# Editing a minibinder against an archaeal DUF5611 protein

This site posed a mixed chemical problem. Tyrosines, leucines and isoleucines offered nonpolar surface, but they sat among lysines and an arginine, whose long hydrocarbon stems end in positive charges. A binder had to cover the greasy parts while leaving the charges and exposed backbone groups with partners or water.

The target was an archaeal DUF5611 domain-containing protein, possibly just one domain of it: MREYPIKKNHRIDDEMLHSLMKEIFGNVSREGDFLVSSYGSLDVIRVKFSGKNLLVETSSNNKKELYQETISRYNNFIERATGYSAKERKKLLTKI

The starting design was a 74-residue minibinder: MEEFMRELERALELIDSGALSSREALDLLERVMDNPNFDEYYPTGVNPRFDELGDRHIEAVRKYKRELGLSDDQ

In silico complex, binder last:
Amino acid sequence: MREYPIKKNHRIDDEMLHSLMKEIFGNVSREGDFLVSSYGSLDVIRVKFSGKNLLVETSSNNKKELYQETISRYNNFIERATGYSAKERKKLLTKI
Amino acid sequence: MEEFMRELERALELIDSGALSSREALDLLERVMDNPNFDEYYPTGVNPRFDELGDRHIEAVRKYKRELGLSDDQ
């Protein structure tokens, strides 16, 4: 399970998150407080808000031929959901 | 991807061997992590082994920055 910070002033609510997951992954459903999708090599992508963060849980099927397209879609999703690029997130993680 | 994962593994092995100073370890980690593949693949959950290696690199960078008295929050 991963927590992704949401950028200050980045506007995202439950309906926008639902629409985004449907757009990027092609499917979305609700399971309790989570929105759930699947795509490519990720059998499970479970997402909810947690304070100022996005909580994401994933389960890989390890199909290597699908990695690149799955990674591309996943990174696009996280960037649009949070407002941070993968490069920006790496900088945040390495700060002390 | 598999070749880059070996590079990540080798860097951690060298650091764990104790052969490097803290400065040398940090320099190695930052050089390896500067590869665009690190940004692209870490962390996505797609390859759990890569995520594990990435986590170890991030934590090692934070460790050595603390040992050297460095701060990024300017």

Every structure and binding outcome here was computed, and nothing was measured.

In the starting model, the binder's third helix and the loop after it lay across the target's Y67, I71 and Y74 and reached the strand residues R2 and Y4. Its fourth helix met the target's C-terminal stretch, L93 to I96. Salt bridges joined the binder's E2, D39 and D55 to the target's K64, K90 and R2, respectively. Each variant was built on the running best and compared with it.

## 1. P43G/I58F

The model said P43G/I58F strengthened the interface with the target. In the binder's loop, P43 had rested against the target's R2 and made a backbone hydrogen bond to Y4. G43 gave up the R2 contact, kept the Y4 bond and added one to the target's Y74, while the neighboring binder residue Y42 took up R2. On the fourth helix, I58 had reached only the target's L93, whereas F58 spread across K90, L93 and T94. A few contacts elsewhere lapsed, including that of the binder's D39 with the target's K87.

Glycine may have freed the loop to settle, and a phenyl ring suits a patch made of leucine and a lysine stem. Neither edit was tested alone, so the credit could not be divided. Both were carried forward.

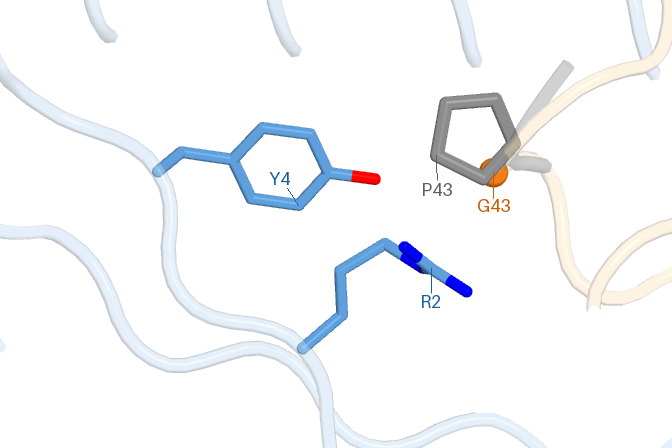
P43G near the target's R2 and Y4, with the old side chain in gray, the new one in orange and target residues in blue. Each close-up shows one of several predicted models, with close polar atoms joined by dashes; the discussion ignores those that don't recur across predictions.

## 2. E59A

Carrying E59A, the binder was predicted to bind no differently from the running best. Position 59 sat next to F58 on the fourth helix, but neither glutamate nor alanine there made lasting contact with the target. The charge was apparently dispensable, and the running best stayed as it was.

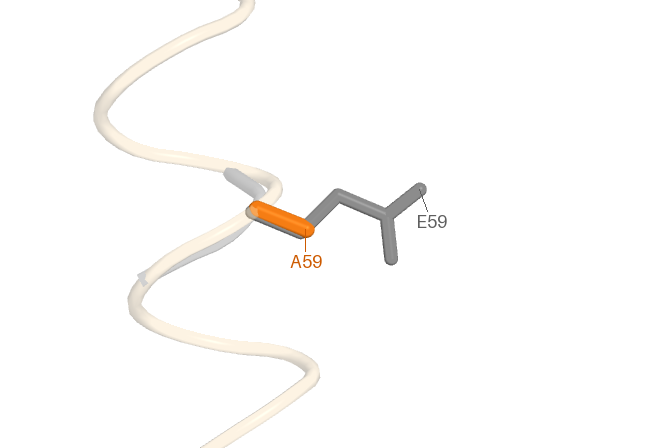
E59A, with no target residue close enough to be drawn.

## 3. S71E/Q74L

For S71E/Q74L, the predicted direction of binding was flat. Both positions lay in the binder's C-terminal tail. S71 had been clear of the target, and E71 only grazed its I96. Position 74 brushed the target's K95 whether it was glutamine or leucine. Such glancing contacts probably buried too little surface to matter, and neither edit was kept.

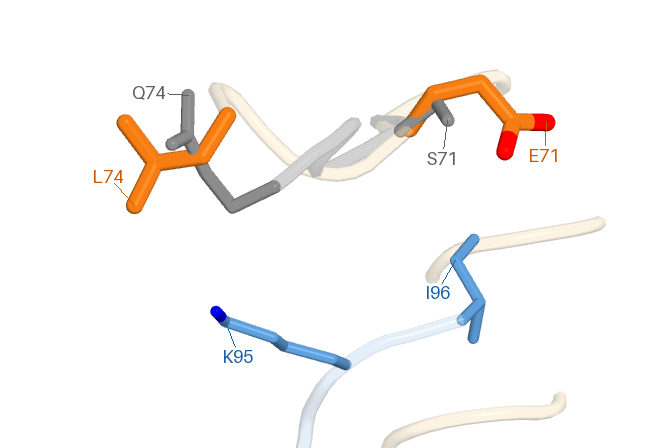
S71E/Q74L beside the target's K95 and I96.

## 4. E40Y

Computationally, the binder carrying E40Y bound far less favorably than the running best. E40, on the third helix, had made a backbone hydrogen bond to the target's N75. Y40 instead hydrogen-bonded to the target's S41 and S60 and lay against L42, Y67 and T70.

That looked like a rich set of contacts, but the whole binder had shifted. Its Y41 and T44 both lost the target's I71, and G43 lost its bond to Y74. The bulky ring seems to have found a place only at the expense of the existing fit. The edit was dropped.

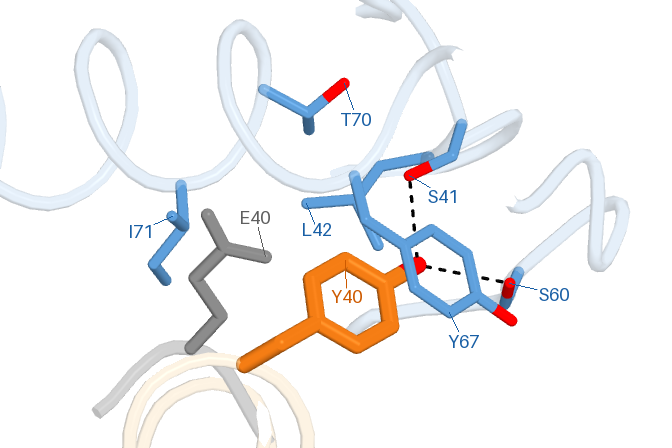
E40Y, with the old binder laid onto the new pose and the target's S41, L42, S60, Y67, T70 and I71 drawn.

## 5. F4L

Upon F4L, the complex was predicted to form more readily. Neither side chain at this first-helix position engaged the target, so the differences appeared elsewhere. The binder's M1 gained contact with the target's Y67, D39 settled against K90, and E40 against I71, while the binder's Y41 let go of Y67.

The smaller leucine may have changed how the first helix sat against the rest of the binder, though the contacts did not establish a mechanism. F4L joined P43G/I58F in the running best.

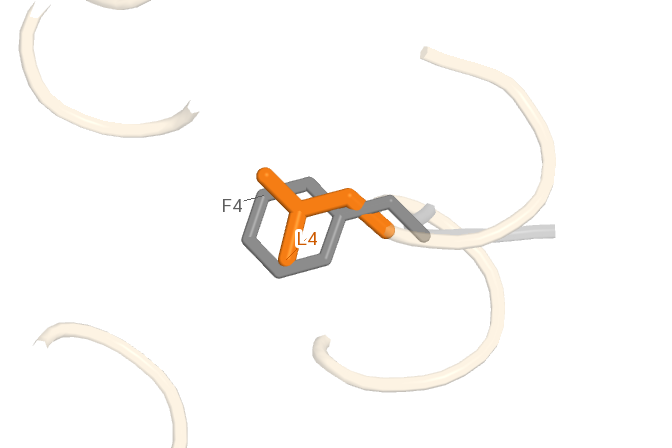
F4L, with no target residue near enough to be drawn.

## 6. E40L/K65Y

With E40L/K65Y, binding dropped sharply, per the model. In the running best, E40 hydrogen-bonded to the target's Q68 and leaned on I71, and L40 kept only the backbone bond to N75. On the fourth helix, K65 had hydrogen-bonded to the backbone of the target's T94 and lain along I96, and Y65 kept only the I96 contact. The binder's F38 and D39 also loosened against the target's K90, as did R62 against K95.

Each edit removed a hydrogen bond, so this variant alone could not assign the blame. Both were discarded.

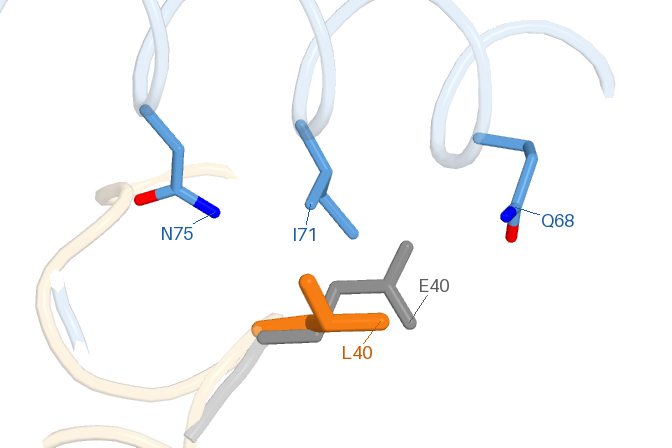
E40L with the target's Q68, I71 and N75.

## 7. Y42M

The model said Y42M left the strength of the interface intact. The loop residue Y42 had hydrogen-bonded to the target's R2 and rested against both R2 and L93, whereas M42 merely skimmed R2. Tyrosine is a natural partner for arginine, yet those contacts apparently contributed little, perhaps because they were partly exposed to water. With nothing gained, Y42 stayed.

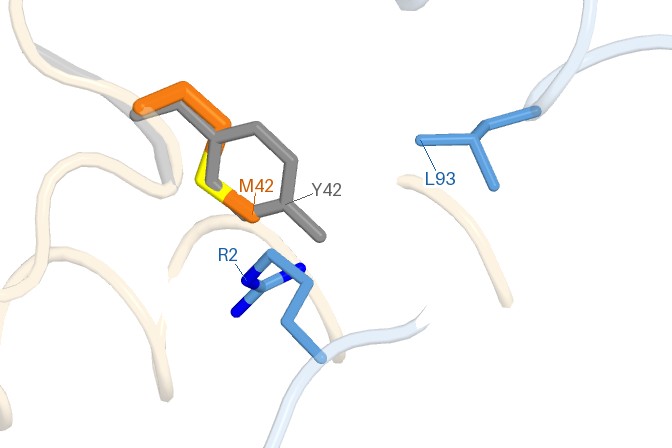
Y42M alongside the target's R2 and L93.

## 8. N37K

Carrying N37K, the binder was expected to be about as strong as the running best. This third-helix position did not engage the target as asparagine or as lysine. An added positive charge could have been a liability against such a basic site, but it presumably sat too far away to be felt. The edit was not kept.

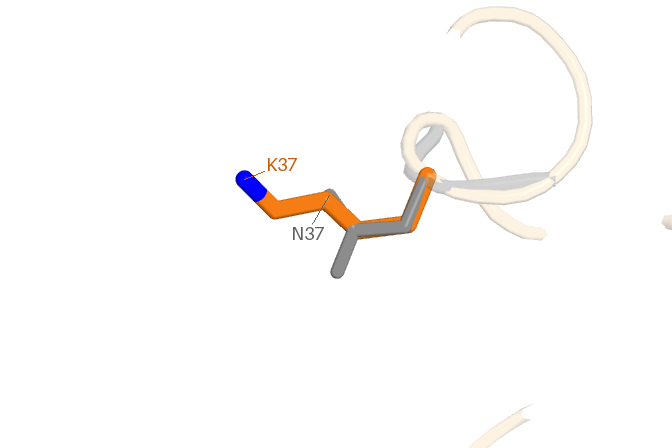
N37K, with no target residue within drawing range.

## 9. R31S

For R31S, predicted binding moved neither up nor down. R31, on the second helix, had no persistent partner on the target, and serine found none either. Removing a positive charge away from the interface did as little as adding one had, and the running best stood.

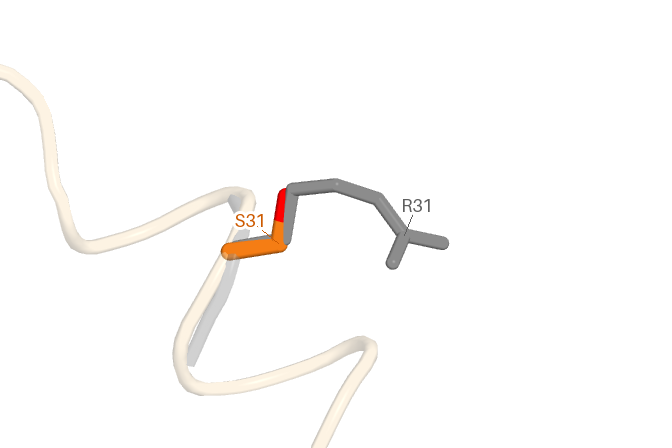
R31S, with no target residue close enough to appear.

## 10. Y42M/D73N

Computationally, the binder carrying Y42M/D73N bound comparably to the running best. M42 again traded tyrosine's contacts with the target's R2 and L93 for a light touch on R2. Position 73, in the tail, stayed off the target as either acid or amide. The binder's D39 regained contact with the target's K87, to no evident benefit, and neither edit was adopted.

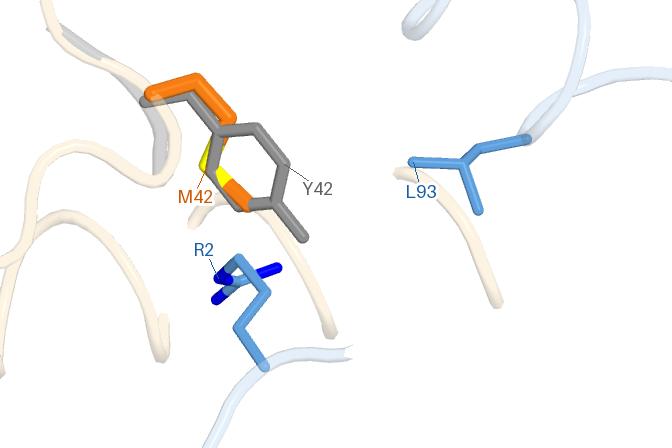
Y42M with the target's R2 and L93.

## 11. T44L

Upon T44L, the complex was predicted to form much less readily. T44, in the binder's loop, had nestled against the target's I71 and Y74. L44 kept both contacts and even added a backbone hydrogen bond to the target's T58, but the binder's V46 lost its backbone bond to Y67.

Those changes hardly explained so large a loss. Leucine might seem ideal beside isoleucine and tyrosine, but it is longer than threonine, lacks the hydroxyl and favors different backbone angles, so it may have strained a closely fitted loop. T44 was retained.

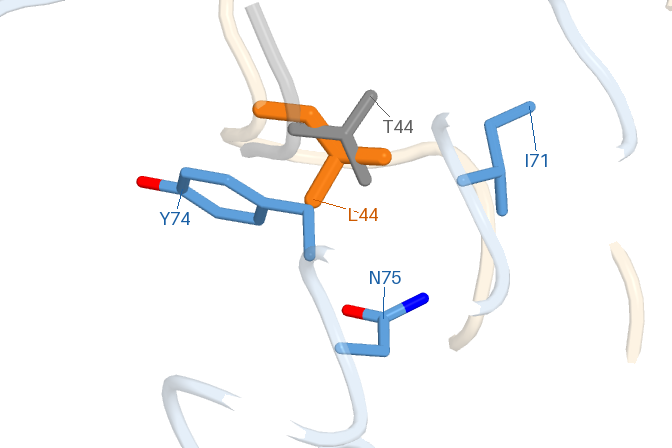
T44L among the target's I71, Y74 and N75.

## 12. D73N

With D73N alone, binding held steady, per the model. As in variant 10, neither side chain at this tail position settled on the target. The negative charge seemed unimportant despite the target's many lysines, and the running best was unchanged.

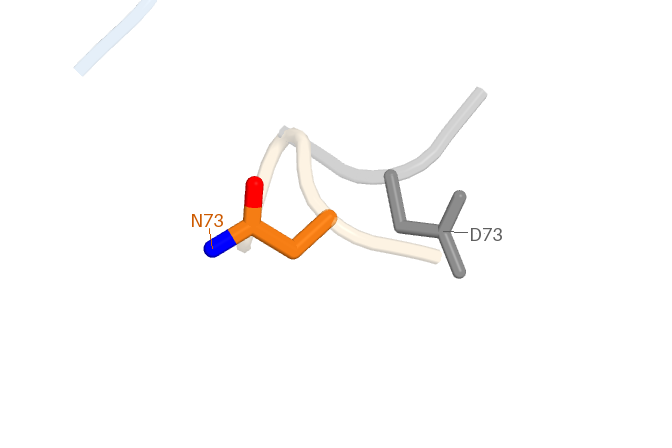
D73N, with no target residue near enough to show.

## 13. E40T

The model said E40T left the interface about as strong as before. T40 lost glutamate's hydrogen bond to the target's Q68 and its contact with I71, but kept the backbone bond to N75.

Leucine had lost the same contacts in variant 6, so their loss was unlikely to explain that result. Of the single edits here, small threonine was tolerated and large tyrosine displaced the binder, which suggested that preserving the pose mattered more than the charge. E40 stayed.

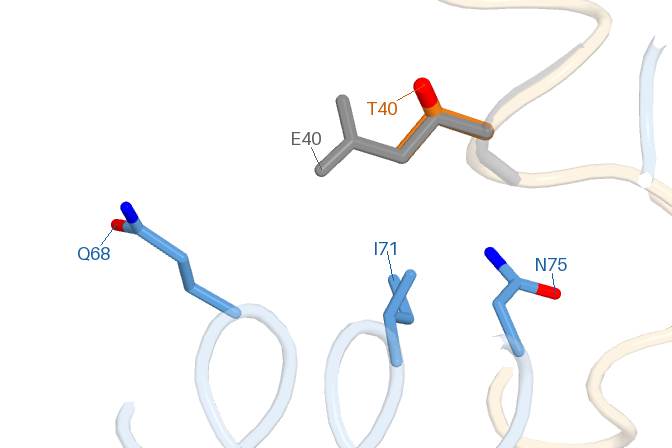
E40T facing the target's Q68, I71 and N75.

## 14. N37K/Y42M

Carrying N37K/Y42M, the binder was predicted to be on a par with the running best. K37 remained out of contact, and M42 once more gave up the target's L93 and the hydrogen bond to R2, which it only grazed. Two individually neutral edits stayed neutral together, and neither was carried forward.

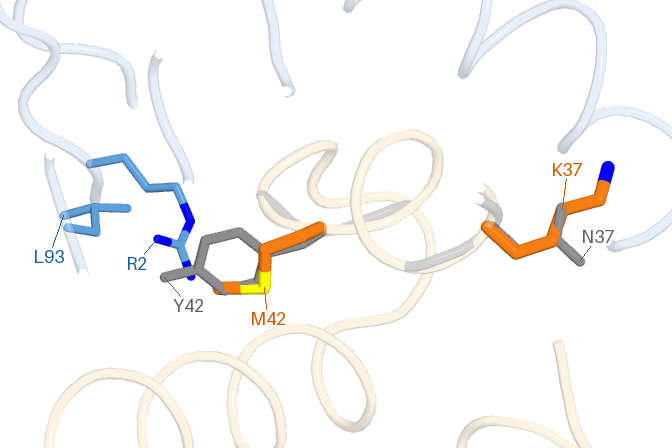
N37K/Y42M, with the target's R2 and L93 drawn.

## 15. K65Y

For K65Y alone, the predicted direction of binding was steeply downward. The hydrogen bond from K65 to the backbone of the target's T94 disappeared along with the I96 contact, and Y65 only brushed T94. The binder's R62 and D72 both lost their hold on the target's K95 as well.

Lysine can lay its flexible stem along isoleucine while offering its amine to a backbone carbonyl, and a rigid ring apparently could not do both jobs. This edit was enough to account for the large loss in variant 6, leaving the effect of E40L unresolved. K65 was kept.

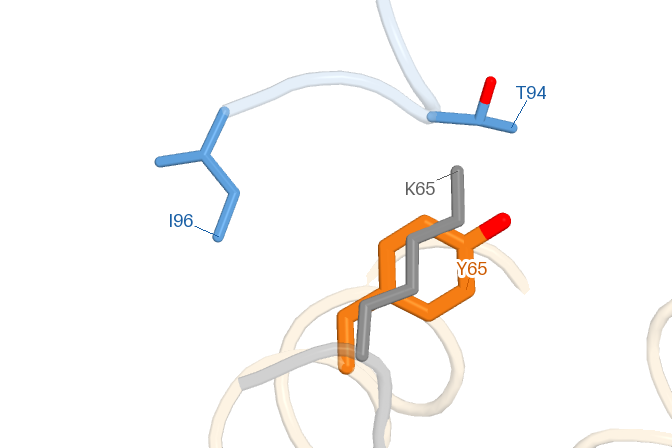
K65Y next to the target's T94 and I96.

## 16. Y42L/G43F

Computationally, the binder carrying Y42L/G43F bound unfavorably compared with the running best. L42 lost the contacts tyrosine had made with the target's R2 and L93. F43 took over packing against both and kept the backbone bond to the target's Y4.

Since methionine had been tolerated at 42, suspicion fell on replacing glycine, which can adopt backbone angles that phenylalanine resists. Neither edit was isolated, however, so that remained an inference. Both were dropped.

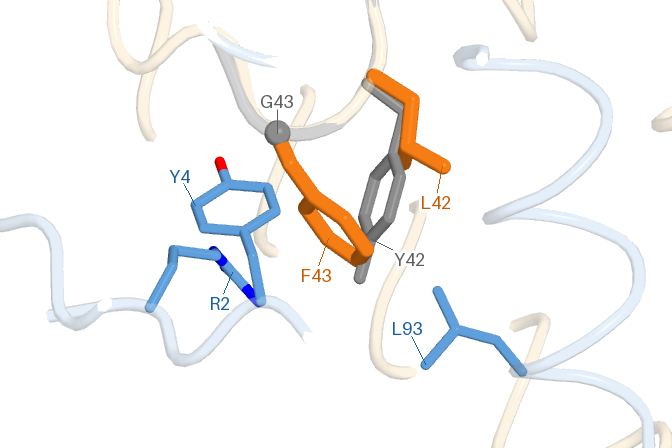
Y42L/G43F with the target's R2, Y4 and L93.

## The final design and what the target wants

The overall best was variant 5, carrying F4L/P43G/I58F. It had a confidently modelled interface and was predicted to bind far better than the starting design.

Final sequence: MEELMRELERALELIDSGALSSREALDLLERVMDNPNFDEYYGTGVNPRFDELGDRHFEAVRKYKRELGLSDDQ

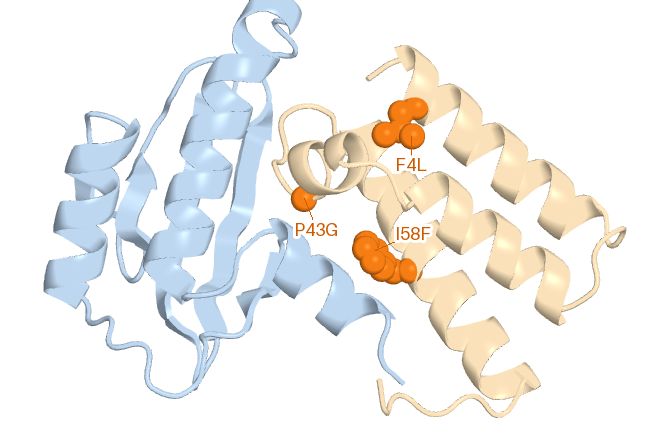
The whole final complex, with the target in pale blue, the binder in pale orange and the side chains that differ from the start as orange spheres.

The predictions favored a compact binder loop against the target's Y4, Y67, I71 and Y74, with glycine at 43, threonine at 44 and backbone hydrogen bonds from G43 and V46. On the fourth helix, they favored an aromatic F58 over the target's K90, L93 and T94, although its benefit was seen only together with G43. Beyond it, the long, basic K65 and R62 lay along the target's C-terminus and bonded to its backbone. The acidic E2, D39 and D55 paired with the target's K64, K90 and R2 in the final model, but like V46 and R62, they were never varied.

Away from direct contact, leucine was favored over phenylalanine at binder position 4. The edits at 31, 37, 59 and the tail made little predicted difference, as did threonine at 40 and methionine at 42. What the predictions argued against was extra bulk in fitted places: tyrosine at 40 or 65, leucine at 44 and, less certainly, phenylalanine at 43.